# Editing a minibinder against a Methanobrevibacter single-stranded DNA-binding protein

The target is a single-stranded DNA-binding protein from Methanobrevibacter sp.

Target sequence: MLNKLILAGRLTADPIWKEGKENEFATFTLAINQNPKDDSCEFIDCTCGSHLNNAIDHLHKGDKIAVMGRFSNRKFTRKDGSTGVSATLYVDELEFIDVKAPEVEEPAPEPVKEAPTPKTTRRAK

Starting binder: ESMELREFKKIAEEYKGTPVEELLEEAFNKAEEYKNKPEKDDEFFDIMDKRANEYLQKYKDSPEPSAFSKISYLVGMVESPKELKRQLSKALGR

Modelled complex:
Amino acid sequence: MLNKLILAGRLTADPIWKEGKENEFATFTLAINQNPKDDSCEFIDCTCGSHLNNAIDHLHKGDKIAVMGRFSNRKFTRKDGSTGVSATLYVDELEFIDVKAPEVEEPAPEPVKEAPTPKTTRRAK
Amino acid sequence: ESMELREFKKIAEEYKGTPVEELLEEAFNKAEEYKNKPEKDDEFFDIMDKRANEYLQKYKDSPEPSAFSKISYLVGMVESPKELKRQLSKALGR
């Protein structure tokens, strides 16, 4: 009956758009930091329905977001016939974290909190 | 053992014989090419990011796309191509 996950994490790559029967939907993976001392992460696959299309259009690799939704294990068959399991979050709500704030012309040069980011490219895809 | 190496080992074992392993092999070979060229580290990471995204798009409807994105993320966490080559050598049994 109760099935809710609330997680915060960073996208590991840009979202992938897929064609459903009536609407596009999106998938992406979040890296969830568990232990800041050793940069340990857990990963969860996220699936977003069409009600989130506008938010998804603004997501890129490395963005930090909060998601809430329903957890499900998705089974699949590997090439060798064995069964794999993917922990999946079906996203109901999504909010951006670390939004850039362009409104202040003279921002104080306060150091922002460092969040771990991959060393991968910062170029657009 | 670093978190990246543990995750690379899990991925290599879980996705043996799949395009996911092919991306790991490409990363290993590219890291070998760049291991002694530290001034080109940014170029290396840009190349690997682009390749991982290409795999993500090509295989979006078959093997798990999350494995390709995890590789992209983990590669970006490693300090250098030299270190990445060392870790992938262990993960791939080289």

Nothing here is measured: all structures and outcomes are computed predictions.

## Variant 1: Glu64Val

Binder Glu64, in helix 4, rests against target Phe76. With Glu64Val, predicted binding holds steady, so Glu64 stays. Valine only grazes the ring, which suggests this contact contributes little in the starting design.

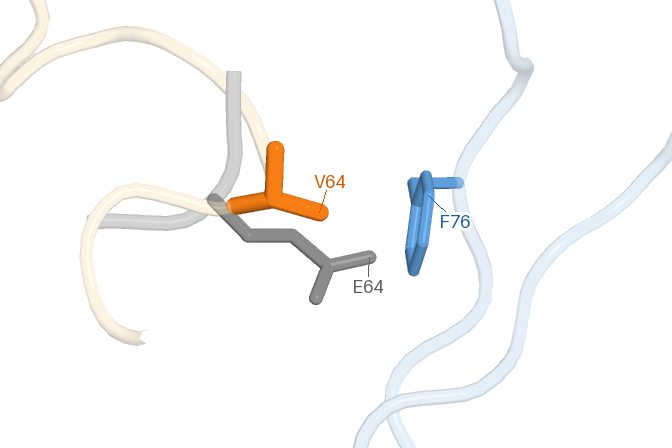
Glu64Val beside target Phe76, with the old side chain gray, the new one orange and target residues blue. These views use one predicted model apiece and draw its polar contacts as dashes; the text counts only contacts that most of the models share.

## Variant 2: Leu56Ile, Gly76Asp

Binder Leu56, in helix 3, lies against target Ile16, while Gly76, in helix 4, has no lasting contact. This variant is predicted to bind more strongly and becomes the best design so far, carrying both edits forward.

Ile56 keeps the hydrophobic contact. Asp76 adds a salt bridge to target Lys61 and a backbone-to-backbone hydrogen bond with target Lys119. An acid plausibly suits these basic surroundings, but the two edits are not separated.

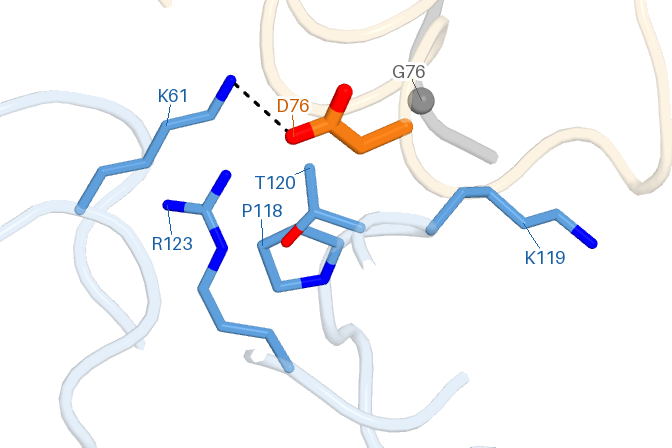
Gly76Asp with target Lys61, Pro118, Lys119, Thr120 and Arg123.

## Variant 3: Phe45Asp, Ile56Met, Lys60Ile

Binder Phe45, in helix 3, brushes target Thr120. Ile56 and the loop residue Lys60 both contact target Ile16. Computed affinity falls far below the best design so far, and the edits are dropped.

The binder no longer has a reliable modelled placement. Disturbing both partners of Ile16 could be responsible, as could replacing an aromatic ring with a charge.

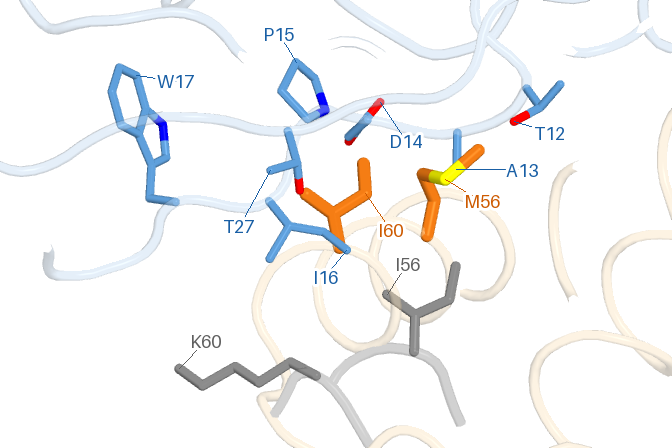
Ile56Met and Lys60Ile, overlaid on the earlier design's pose, near target Ile16 and Trp17.

## Variant 4: Ser62Gly, Ser69Ala, Glu79Pro

Binder Ser62, in a loop, has no stable contact. Ser69, in helix 4, touches and hydrogen-bonds to target Thr12, and the loop residue Glu79 makes a backbone hydrogen bond to target Lys119. With these edits, the binder is expected to grip about as well as before, and none is kept.

Both hydrogen bonds disappear, though Ala69 still touches Thr12. The binder shifts and its Pro65 meets target Ile16, perhaps offsetting the losses.

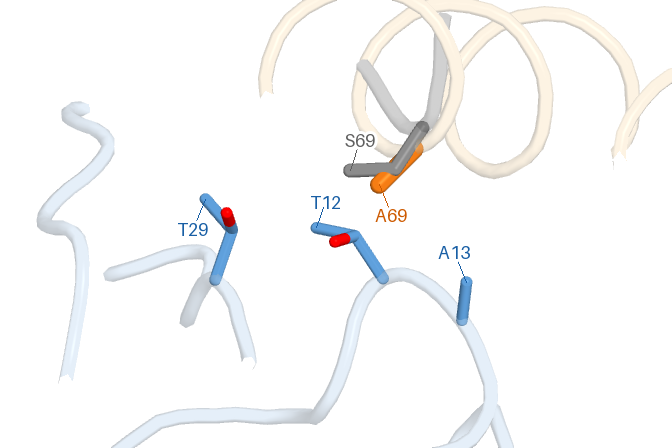
Ser69Ala with target Thr12, Ala13 and Thr29.

## Variant 5: Leu74Phe

Binder Leu74, in helix 4, only skims target Phe43. With Leu74Phe, predicted binding weakens, so leucine stays.

The new ring does pack against Phe43, but binder Glu7 loses its own contact there. The larger side chain may simply crowd out a neighbor. Even easing binder Glu4 away from the like-charged target Asp39 does not compensate.

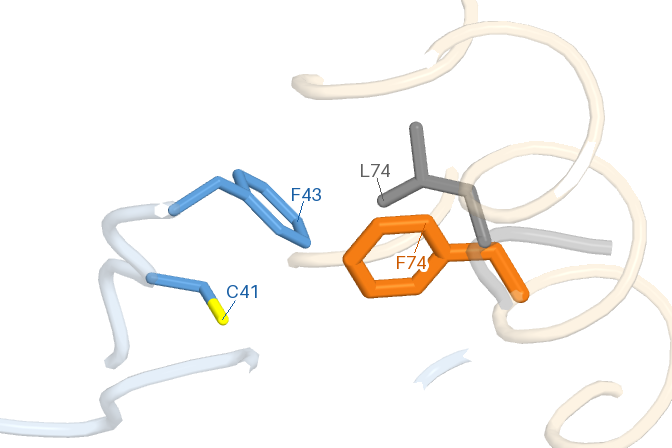
Leu74Phe with target Cys41 and Phe43.

## Variant 6: Asp76Arg

Binder Asp76 pairs with target Lys61 and shares a backbone hydrogen bond with target Lys119. The Asp76Arg variant is a far weaker binder in the prediction and is discarded.

Arginine holds neither interaction. A long, positive side chain is probably repelled by the surrounding target lysines and arginine.

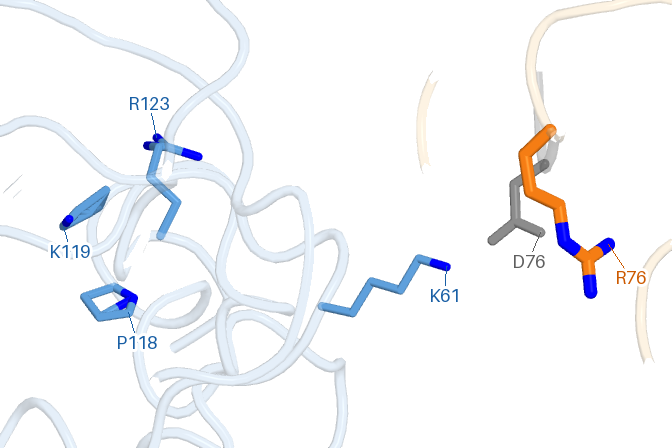
Asp76Arg with target Lys61, Pro118, Lys119 and Arg123.

## Variant 7: Lys70Gly

Binder Lys70, in helix 4, lies against target Phe43. In silico, affinity declines steeply with Lys70Gly, so lysine stays.

Glycine makes only glancing contact with target Thr12 and Phe43. Binder Lys10 gains a salt bridge to target Glu42, but binder Glu7 also approaches that acid. The likely costs are losing the long side chain that covers the ring and placing flexible glycine in a helix.

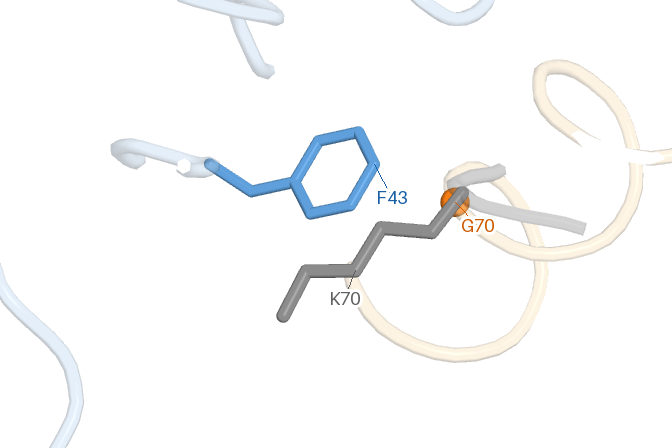
Lys70Gly beside target Phe43.

## Variant 8: Tyr15Trp

Binder Tyr15, in helix 1, makes no persistent target contact. With Tyr15Trp, the binder is predicted to grip better, and this becomes the best design so far.

Tryptophan reaches target Phe76 and Arg78, and its broad ring suits both aromatic and arginine partners. Binder Pro19 and Tyr59 now also touch target Lys79, whose backbone hydrogen-bonds with binder Glu64. One larger ring seems to settle this whole patch.

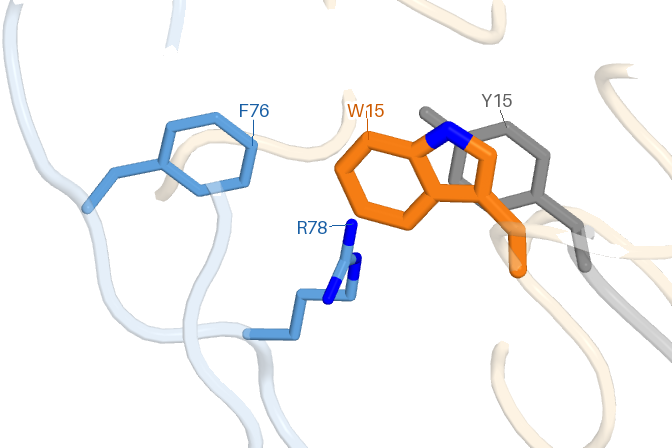
Tyr15Trp with target Phe76 and Arg78.

## Variant 9: Lys70Tyr

Binder Lys70 now contacts both target Thr29 and Phe43. With Lys70Tyr, predicted binding weakens sharply, and the edit is dropped.

No dependable bound arrangement emerges, so contacts cannot explain the result. Taken with glycine, it suggests the site needs a long, flexible, positive side chain, which a rigid ring cannot replace.

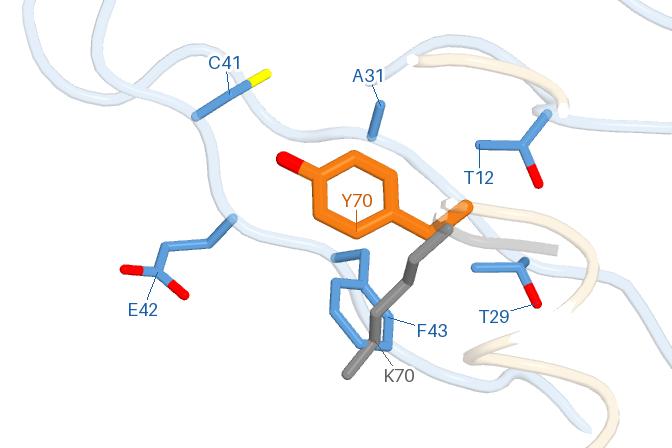
Lys70Tyr with target Thr12, Thr29, Ala31 and Phe43.

## Variant 10: Lys60Arg, Asp76Ser, Glu79Ala

Binder Lys60 lightly touches target Ile16, Trp17 and Lys18. Asp76 bridges to target Lys61, and binder Glu79 has no lasting partner. This variant is no different from the best design so far in predicted binding and is not kept.

Arg60 packs against Ile16 and hydrogen-bonds to the Trp17 backbone. Ser76 only brushes Lys61, and Ala79 remains free. Either Arg60 offsets the lost salt bridge, or avoiding a bulky positive residue at binder position 76 matters more than having an acid.

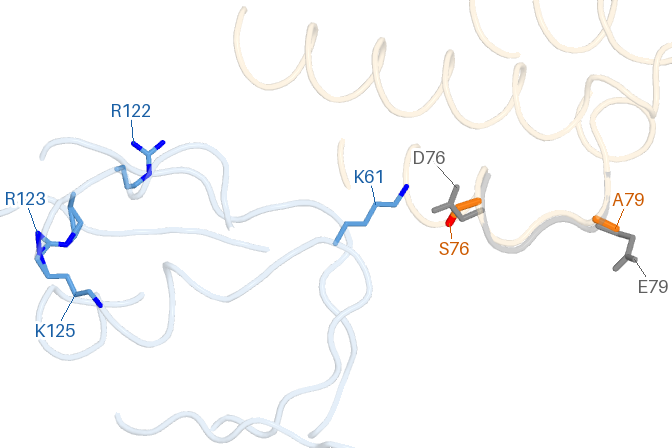
Asp76Ser and Glu79Ala with target Lys61, Arg122, Arg123 and Lys125.

## Variant 11: Pro63Trp, Glu64Gln

In helix 4, binder Pro63 sits against target Phe76, while Glu64 touches target Lys79 and hydrogen-bonds to its backbone. Computed affinity declines, and both edits are dropped.

Trp63 still meets Phe76, but Gln64 lets go. Binder Pro19 also loses target Lys79, and Lys70 loses target Thr29. Added bulk, lost charge or both may unsettle the patch.

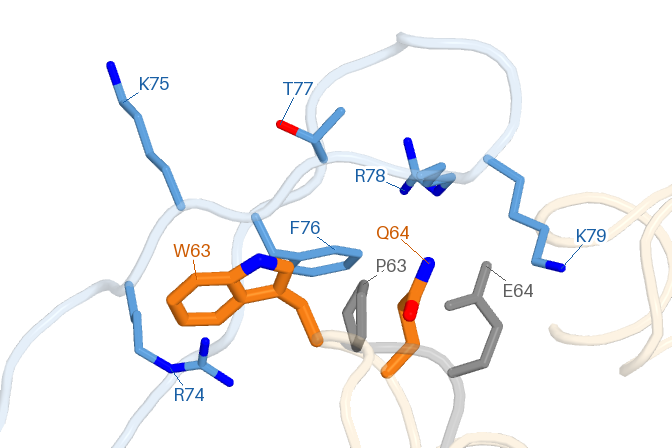
Pro63Trp and Glu64Gln with target Phe76, Arg78 and Lys79.

## Variant 12: Asp49Phe

Binder Asp49, in helix 3, forms salt bridges with target Lys61 and Arg122. With Asp49Phe, the modelled grip is worse, so aspartate stays.

Phenylalanine lies against Lys61 but cannot balance either charge. Nonpolar contact is apparently a poor exchange for two ion pairs here.

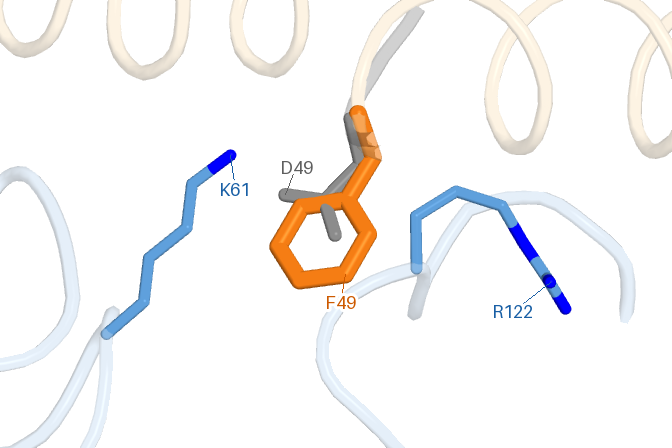
Asp49Phe with target Lys61 and Arg122.

## Variant 13: Pro65Leu

Binder Pro65, in helix 4, rests on target Ile16. With Pro65Leu, predicted binding holds steady, and proline is retained.

Leucine only grazes target Lys18 and Thr27. Binder Lys60 takes over at Ile16 and gains a backbone hydrogen bond to Lys18, while binder Pro19, Tyr59 and Glu64 lose their links to target Lys79. The gains and losses seem to cancel.

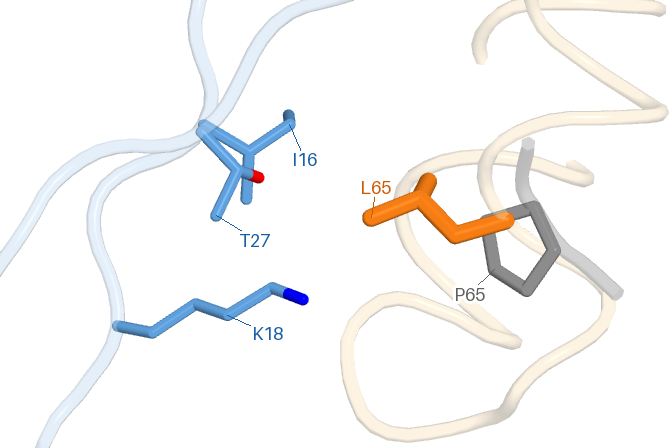
Pro65Leu with target Ile16, Lys18 and Thr27.

## Variant 14: Glu7Gln, Asp46Thr, Glu79Arg

Binder Glu7, in helix 1, contacts target Phe43, while binder Asp46, in helix 3, and Glu79 have no regular partners. The variant is predicted to bind much like the best design so far and is set aside.

Gln7 keeps the Phe43 contact and adds a hydrogen bond to the backbone of target Cys41. Thr46 and Arg79 remain unengaged. An extra hydrogen bond does not guarantee a gain.

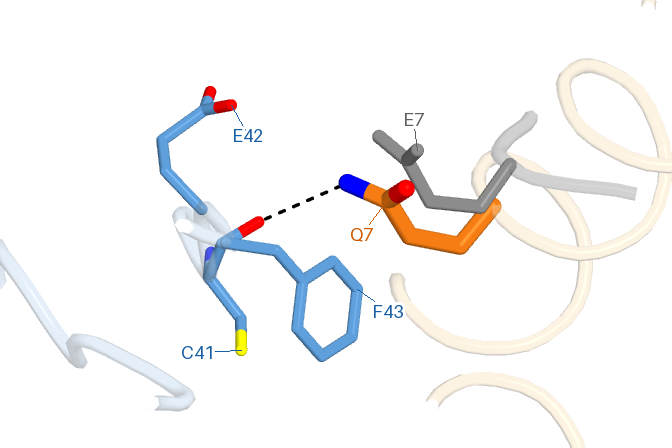
Glu7Gln with target Cys41, Glu42 and Phe43.

## Variant 15: Phe28Tyr

Binder Phe28, in helix 2, has no sustained target contact. In silico, affinity with Phe28Tyr is on par with the best design so far, and phenylalanine stays. Tyrosine makes no contact either, so its hydroxyl presumably has nothing to offer the interface.

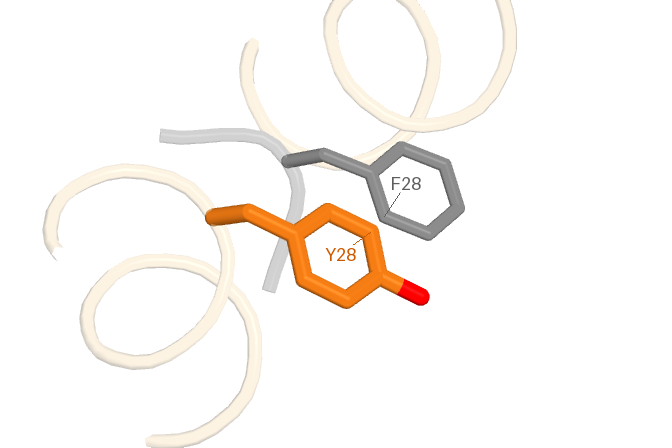
Phe28Tyr, with no target residue near enough to draw.

## Variant 16: Glu7Asn, Asp41Glu, Lys70Arg

Binder Glu7 touches target Phe43, Asp41 in helix 3 has no stable contact, and Lys70 lies across target Thr29 and Phe43. With these edits, the binder is expected to grip better. All three carry forward in the new best design so far.

Arg70 preserves both contacts and adds a salt bridge to target Asp45. Asn7 still touches Phe43, and Glu41 remains free. Binder Asp76 also gains a hydrogen bond to target Thr120, and Met77 reaches target Pro118. Arginine's longer reach is an appealing explanation, but no variant isolates it.

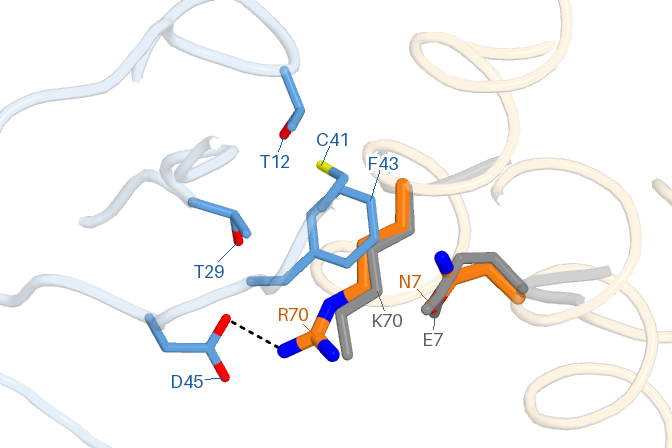
Lys70Arg and Glu7Asn with target Thr29, Cys41, Phe43 and Asp45.

## Variant 17: Ser2Ala, Glu64Ala

Binder Ser2, in the opening loop, has no lasting contact, while Glu64 touches target Lys79 and hydrogen-bonds to its backbone. With these edits, predicted binding weakens, and neither is kept.

Neither alanine engages the target, and binder Glu14, Trp15 and Thr18 each lose a contact with target Arg78. Glu64Ala is the likelier cause, though it is not tested alone. Valine was tolerated before Trp15 arrived, so Glu64 may matter only once this patch has formed.

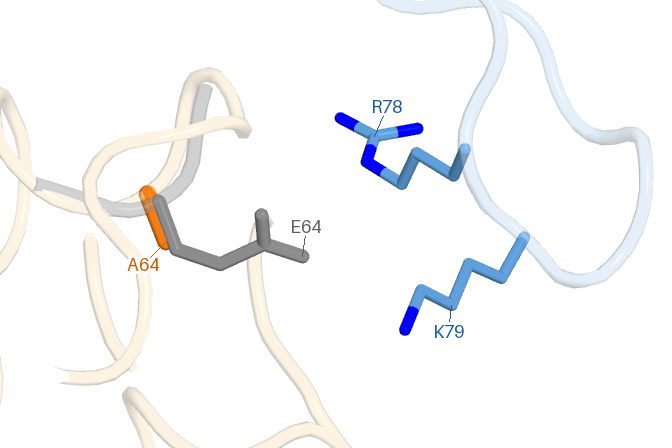
Glu64Ala with target Arg78 and Lys79.

## What this target wants from a binder

The best design overall is variant 16, predicted to bind far better than the start. It carries Glu7Asn, Tyr15Trp, Asp41Glu, Leu56Ile, Lys70Arg and Gly76Asp.

Final binder: ESMELRNFKKIAEEWKGTPVEELLEEAFNKAEEYKNKPEKEDEFFDIMDKRANEYIQKYKDSPEPSAFSRISYLVDMVESPKELKRQLSKALGR

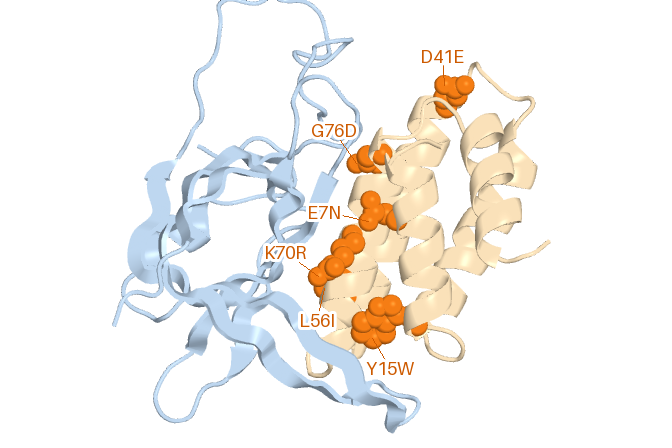
The final complex, with the target pale blue, the binder pale orange and side chains that differ from the start as orange spheres.

Across the target's strands, the predictions favor a long, positive side chain at binder position 70, lying over target Thr29 and Phe43, with arginine also reaching target Asp45. Binder Tyr73 and Leu74 complete the packing around Phe43, and Ile56 and Pro65 cover target Ile16.

At target Phe76, Arg78 and Lys79, they favor a large aromatic at binder position 15, probably supported by Glu64. Near target Lys61, they favor an acid at binder position 49 and a small acidic or polar residue at 76.

The predictions argue against glycine or tyrosine at binder position 70, arginine at 76, and phenylalanine at 49 or 74. A new contact seems to help most when it leaves its neighbors' contacts intact.